Side-chain preferences of a minibinder against a bacterial glyoxalase family protein

The binder covered a surface formed mainly by two helices and their neighbouring loops on a possible glyoxalase family protein (lactoylglutathione lyase) from bacteria. This surface combined aromatic and acidic side chains with exposed stretches of backbone.

Target sequence: MTRIDHAALYVADLETARDFLVTWFGATANEGYHNPRTGLRTHFLSFEGDAKLEIMTRPGIERAREEGLLGWAHVALDVGSPQAVDDLAARLTESGFQVINGPRTTGDGYYEAVVLEPEGNEVEIIG

Starting binder, 79 residues: SREFIERVRELARRFYKARAKIAESGKVSKESSRLGREGVKLVLEAMRRISRGKLDKLEEIIEKLAKVAEEIEEEARKQ

Modelled complex:
Amino acid sequence: MTRIDHAALYVADLETARDFLVTWFGATANEGYHNPRTGLRTHFLSFEGDAKLEIMTRPGIERAREEGLLGWAHVALDVGSPQAVDDLAARLTESGFQVINGPRTTGDGYYEAVVLEPEGNEVEIIG
Amino acid sequence: SREFIERVRELARRFYKARAKIAESGKVSKESSRLGREGVKLVLEAMRRISRGKLDKLEEIIEKLAKVAEEIEEEARKQ
């Protein structure tokens, strides 16, 4: 009955966020939307399955998140297997991204790594 | 200032675009990997300072990031 249609993230640089998800996670981006009255710009990023990720920006979205803030914490992306988690984490590290945790099996049973995306937000890579 | 924020965004965009091109090639040299790590650290520090309103050292970070962006773009052109 109820399923997640999408989750949305504010980002400072829409193109950088889009390109990161396309390059490293194989997302497909739509052409985007621009509201000229508010300056809101968006893309939807599609993956396997129906759920989408929406990235958004508007004038004034420029402050990085800090630890201790309330709100939605992270996005988790399933890359299909523990080996895919290892391979992607290694490629991200080689490219200079910060893998801040794992790869490892978590206490609740996920095989995961955590990477910081270009603007410092956490992405969980699970398999 | 707004000018510094826009400059950081432009340099970060250039840096990550070059990084992606190198990754697509499948050939990541030791120098490209070093530049990648340096650039990511500089971008994240710049964004943290912008968020906290600590703009006094942002100009130095911009100068370092500009050099890294130029160098990684040169590495990307070798692909």

All structures were computed models, so every effect on binding is a prediction and not a measurement.

On the first helix of the starting binder, Arg2 and Arg13 formed salt bridges with target Glu62 and Asp13, Tyr16 lay against target Thr16, Phe97 and Pro118, and Arg19 and Ala23 met target Ser95 and Trp24. The second helix ran from target Glu94 and Gly96, past Glu119, to Arg63 and Ala64. Each round made one substitution in the working design, the best variant up to that point, and was judged against it.

The first round changed binder Ser33 to Phe, which was predicted to impair binding. This second-helix serine had formed a hydrogen bond with the backbone of target Glu94. A phenyl ring cannot make that bond and needs much more room, although the variant could not be placed reliably enough to show its contacts. Ser33 was retained.

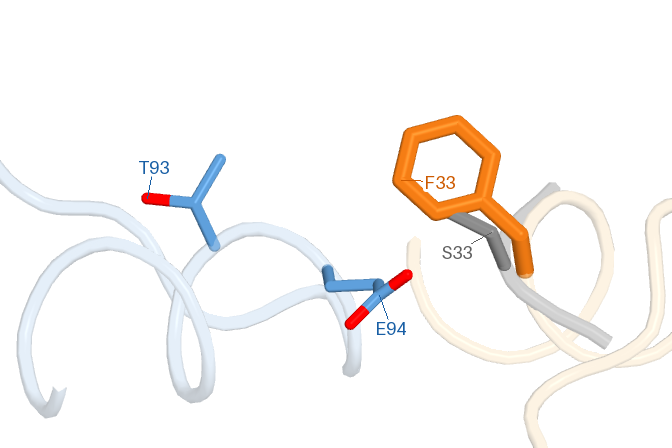
Binder Ser33 to Phe beside target Thr93 and Glu94, with the old side chain in gray, the new one in orange and target residues in blue. Only one of the repeated predictions is pictured each time, with dashes for its possible hydrogen bonds; some don't hold up in repeat predictions, and the text doesn't count them.

When binder Ser51 was changed to Phe, predicted affinity fell sharply. Farther along the second helix, the serine had rested against target Arg63 and Ala64, hydrogen bonding through its own backbone to Arg63 and also to the backbone of Ala64. Modelling gave no trustworthy arrangement for the variant, but a bulky ring plausibly disrupted this close polar fit. The starting design stood.

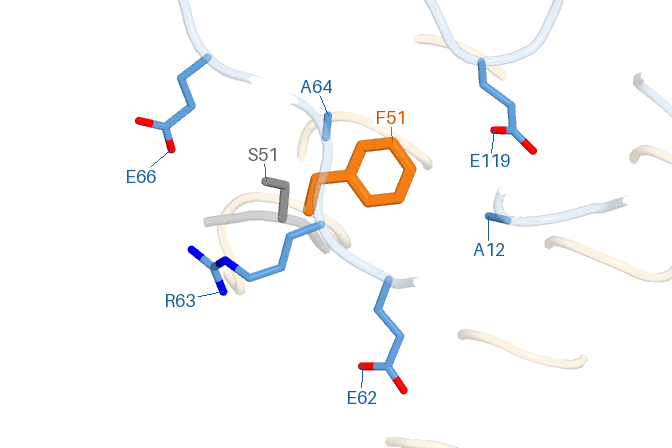
Binder Ser51 to Phe, with target Glu62, Arg63, Ala64 and Glu119.

Round three, binder Ile5 to Phe, was predicted to improve binding greatly. Near the beginning of the first helix, isoleucine had only grazed target Glu62, whereas phenylalanine lay against both Ala12 and Glu62. Binder Arg9 also gained contact and a salt bridge with target Asp13. The longer, flat side chain appeared to span two target loops, and this variant became the working design.

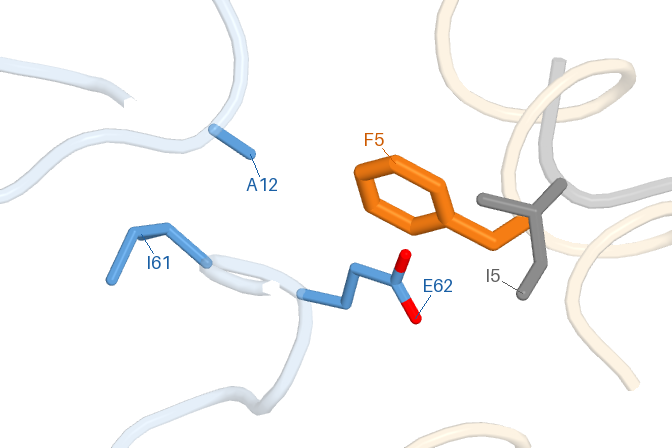
Binder Ile5 to Phe, with target Ala12, Ile61 and Glu62.

Changing binder Tyr16 to Ile produced a large fall in predicted affinity. Tyrosine had touched target Thr16, Phe97 and Pro118 while hydrogen bonding to the Pro118 backbone. The variant's position on the target was uncertain, but a short, branched side chain probably could not reach across that patch, and it had no hydroxyl to offer. Tyr16 stayed.

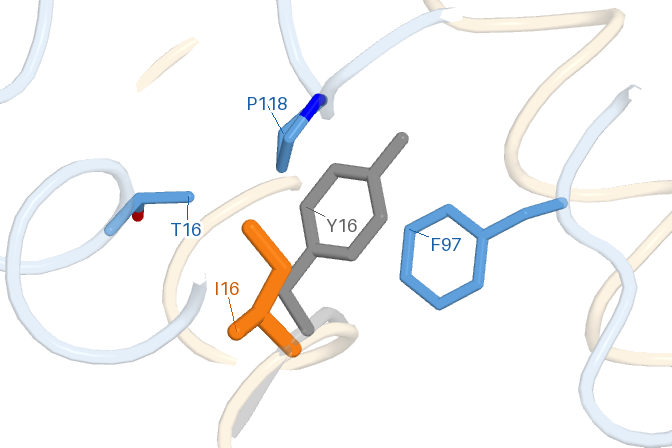
Binder Tyr16 to Ile, laid onto the earlier design's pose, with target Thr16, Phe97 and Pro118.

In round five, binder Phe5 to Asn was predicted to impair binding severely. Asparagine lost contact with target Ala12 and scarcely reached Glu62. Binder Arg2 lost its salt bridge to target Glu62, and binder Arg9 gave up its contact and salt bridge with target Asp13, touching Ala12 instead. In this design, removing the ring seemed to unsettle its neighbours as well, and the substitution was discarded.

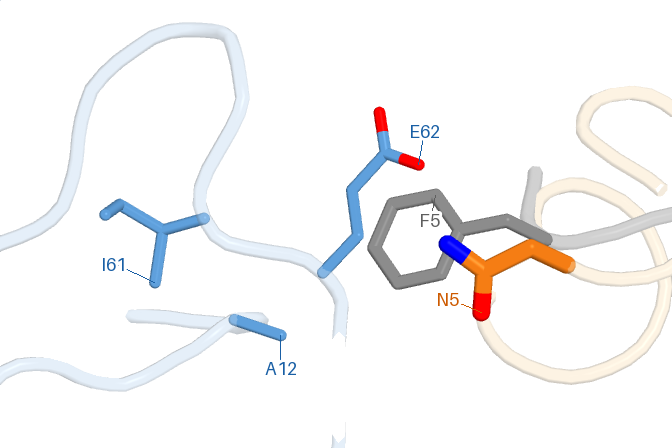
Binder Phe5 to Asn, with target Ala12, Ile61 and Glu62.

The next substitution was binder Tyr16 to Phe, and predicted affinity fell. The ring still met target Thr16, Phe97 and Pro118, but the hydrogen bond to the Pro118 backbone disappeared. Because the two residues differ only by a hydroxyl, the comparison suggested that this bond added something beyond the packing of the ring. The working design kept its tyrosine.

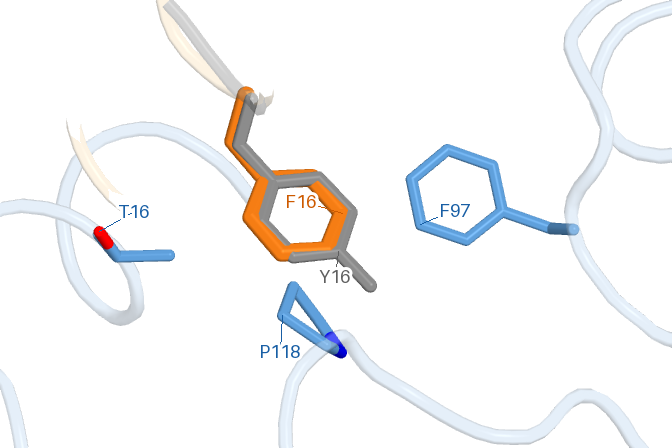
Binder Tyr16 to Phe, with target Thr16, Phe97 and Pro118.

With binder Phe5 changed to Trp, predicted affinity fell steeply. Tryptophan contacted target Ala12 and Glu62 just as phenylalanine had, while binder Arg9 lost its salt bridge with target Asp13. The larger ring may have fitted less comfortably, but the contacts did not readily explain so large a decline. Phe5 was kept.

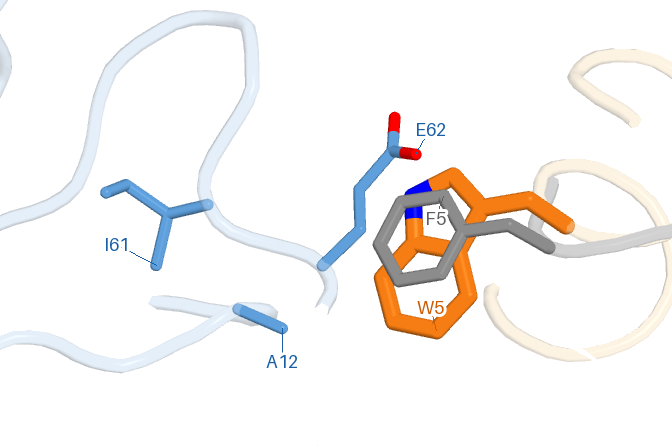
Binder Phe5 to Trp, with target Ala12, Ile61 and Glu62.

Round eight, binder Arg9 to Lys, left predicted affinity about the same. Lysine preserved the positive charge on the first helix and the contact with target Asp13, but not the salt bridge. That bridge therefore seemed to contribute little, making its loss an unlikely sole cause of the preceding result. Arginine remained in the working design.

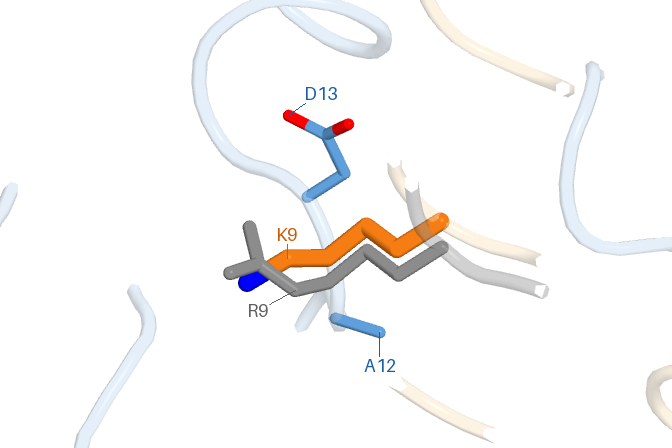
Binder Arg9 to Lys, with target Ala12 and Asp13.

Binder Phe5 to Arg was predicted to impair binding greatly. Arginine lay against target Glu62 and formed a salt bridge with it, but no longer touched Ala12. Binder Arg2 and Arg9 lost their bridges to target Glu62 and Asp13, Arg9 came near the like charge of target Arg41, and binder Tyr16 lost its hydrogen bond to target Pro118. The new charge pair apparently could not offset these wider changes, and it was not carried forward.

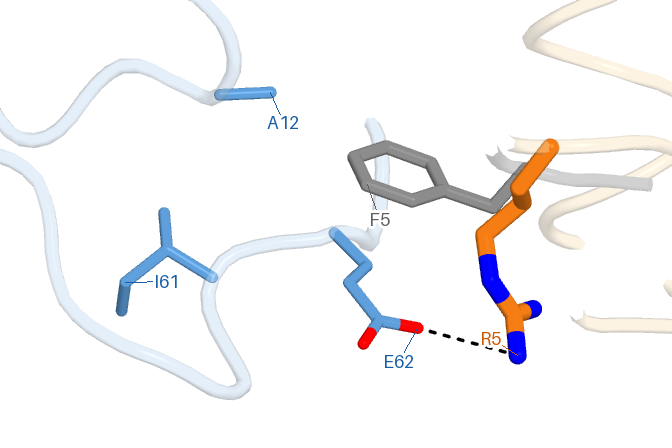
Binder Phe5 to Arg, with target Ala12, Ile61 and Glu62.

Round ten changed binder Ala20 to Phe, and predicted affinity rose. This first-helix alanine had made only marginal contact with target Thr23. The new ring reached target Asp19, Phe20 and Phe97, and binder Glu24 gained a hydrogen bond to target Thr23. Phenylalanine probably filled a partly aromatic space that a methyl group had left open. It joined Phe5 in the working design.

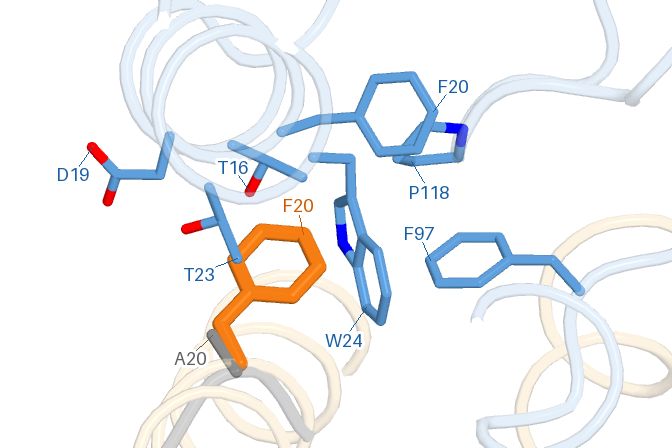
Binder Ala20 to Phe, with target Asp19, Phe20, Thr23, Trp24 and Phe97.

Changing binder Phe20 to Tyr lowered predicted affinity. Tyrosine kept the contacts with target Asp19 and Phe20 and hydrogen bonded to the Thr16 backbone, but lost Phe97. Binder Arg19 gained a hydrogen bond to target Ser95, whereas binder Glu24 lost its bond to target Thr23 and binder Arg13 lost its packing against target Asp13. Accommodating the hydroxyl may have drawn the ring away from a better nonpolar fit, and phenylalanine was retained.

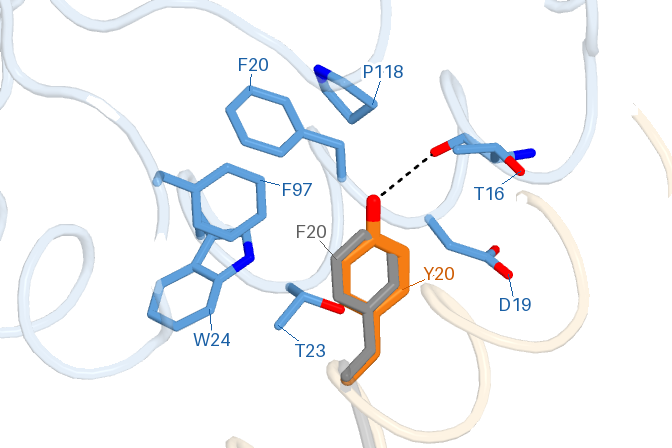
Binder Phe20 to Tyr, with target Thr16, Asp19, Phe20 and Phe97.

In the loop between the binder's first two helices, Val28 to Met made no appreciable difference to predicted affinity. Valine had touched target Glu94, and methionine extended that contact to Ser95. Laying a flexible nonpolar chain along these polar residues seemed to offer little, and Val28 stayed.

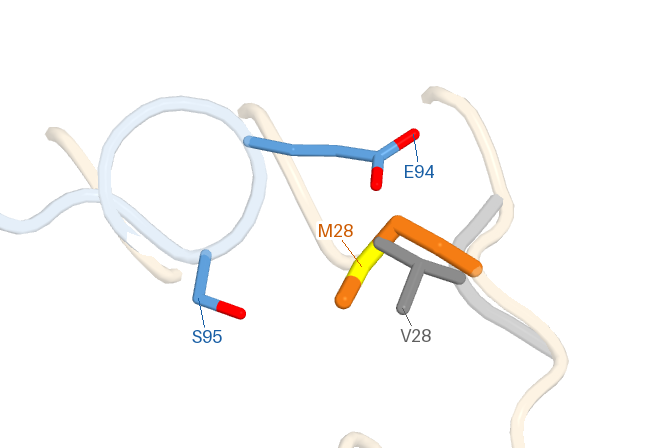
Binder Val28 to Met, with target Glu94 and Ser95.

Round thirteen, binder Tyr16 to Gln, was predicted to impair binding. Glutamine still reached target Thr16 and Pro118, but lacked the Phe97 contact and the backbone hydrogen bond. Binder Arg19 traded packing against target Ser95 for a hydrogen bond to it and contact with Phe97, and binder Glu24 settled against target Thr23. The salt bridge from binder Arg9 to target Asp13 was lost, as was contact between binder Val40 and target Gly96. Glutamine's greater reach may explain why it cost less than isoleucine, but Tyr16 was again kept.

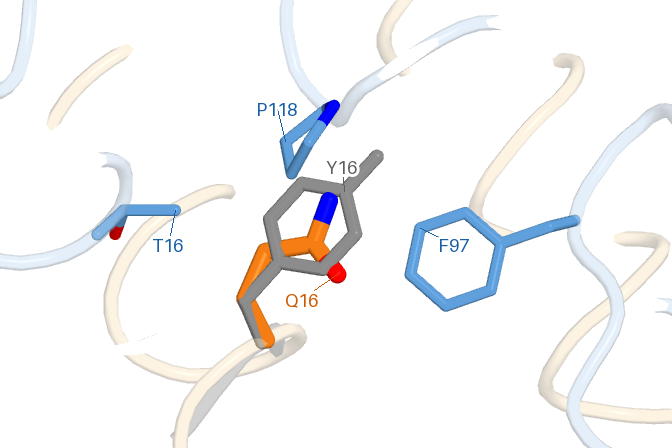
Binder Tyr16 to Gln, with target Thr16, Phe97 and Pro118.

Binder Arg19 to Val was predicted to improve binding. Arginine had lain against target Ser95 and hydrogen bonded to its backbone, whereas valine contacted target Phe97. New packing also appeared between binder Glu24, Val40 and Leu44 and target Thr23, Gln98 and Gly120, respectively. A compact nonpolar residue probably suited the nearby ring and let both helices sit closer. Val19 entered the working design.

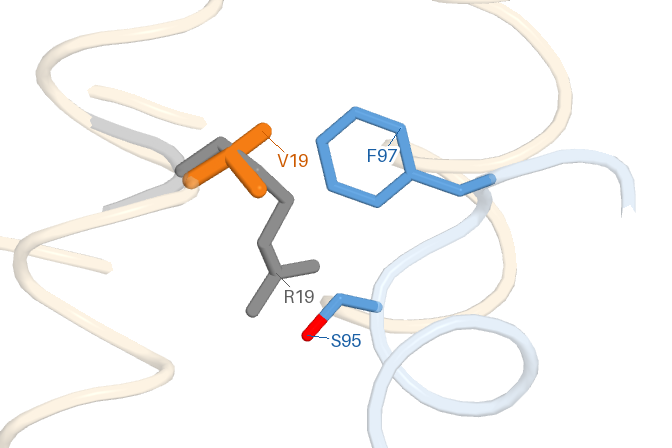
Binder Arg19 to Val, with target Ser95 and Phe97.

Round fifteen repeated binder Phe5 to Asn, and this time predicted affinity was essentially unchanged. Asparagine exchanged the ring's contacts with target Ala12 and Glu62 for a hydrogen bond to Glu62, while binder Arg9 and Arg13 lost their packing against target Asp13. The new bond may have compensated, or binder Val19 and Phe20 may have reduced the dependence on position 5. Phe5 stayed, although its advantage seemed to depend on the rest of the interface.

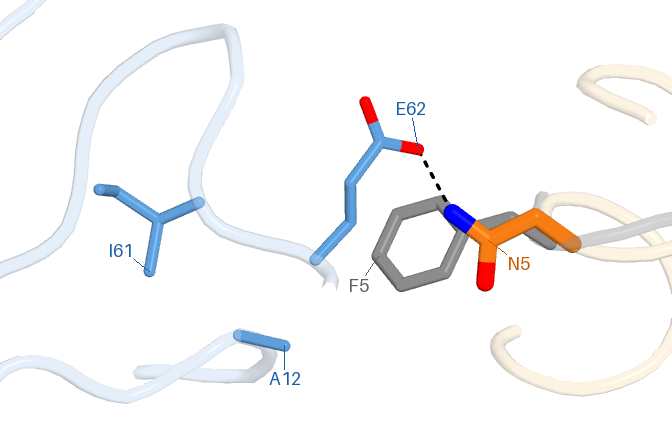
Binder Phe5 to Asn in the design carrying Val19 and Phe20, with target Ala12, Ile61 and Glu62.

When binder Gly36 was changed to Phe, predicted affinity fell by a wide margin. On the second helix, glycine had lightly brushed target Ser95 and Gly96. The ring rested on Ser95, but binder Arg9, Val19 and Glu24 lost their packing against target Asp13, Phe97 and Thr23, respectively. The added bulk probably acted as a wedge between the proteins, and Gly36 was retained.

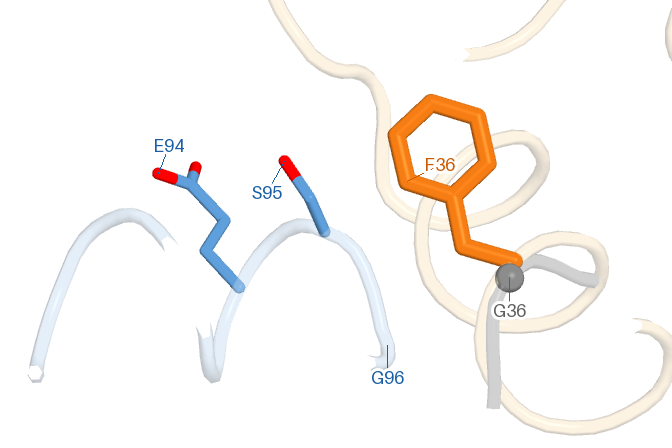
Binder Gly36 to Phe, with target Glu94, Ser95 and Gly96.

The best design overall combined Ile5 to Phe, Arg19 to Val and Ala20 to Phe. Its interface was modelled with confidence, and its predicted affinity was far above that of the starting binder.

Final sequence: SREFFERVRELARRFYKAVFKIAESGKVSKESSRLGREGVKLVLEAMRRISRGKLDKLEEIIEKLAKVAEEIEEEARKQ

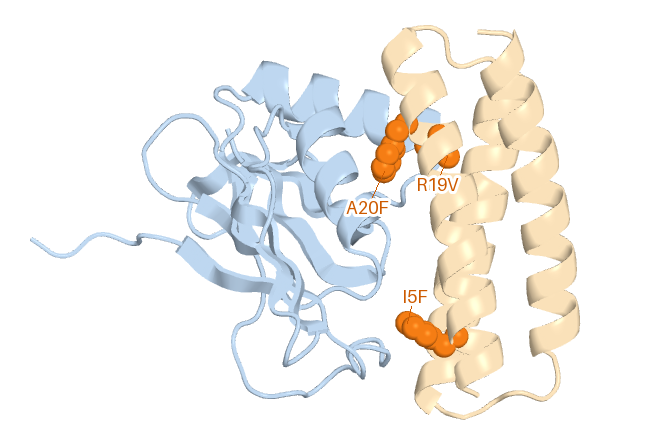
The whole final complex, with the target in pale blue, the binder in pale orange and the side chains that differ from the start as orange spheres.

Taken together, the predictions favored a largely nonpolar cluster of binder residues around target Phe97. Position 16 was best served by tyrosine, whose hydroxyl reached the backbone of target Pro118, and position 19 by compact valine rather than arginine. Position 20 favored phenylalanine over alanine or tyrosine, and in the final model its ring touched target Thr16, Asp19, Phe20, Trp24 and Phe97. Beside target Ala12 and Glu62, binder position 5 favored phenylalanine over isoleucine, tryptophan and arginine, although asparagine matched it once the cluster was in place.

Along the binder's second helix, the predictions favored keeping small residues where the target backbone came close: serine at 33 and 51 for hydrogen bonding, and glycine at 36. Binder positions 9 and 28 tolerated the conservative substitutions tried. The models argued against bulky rings at those small second-helix positions, and against gaining a salt bridge or hydrogen bond at the expense of contacts around target Phe97 and Pro118.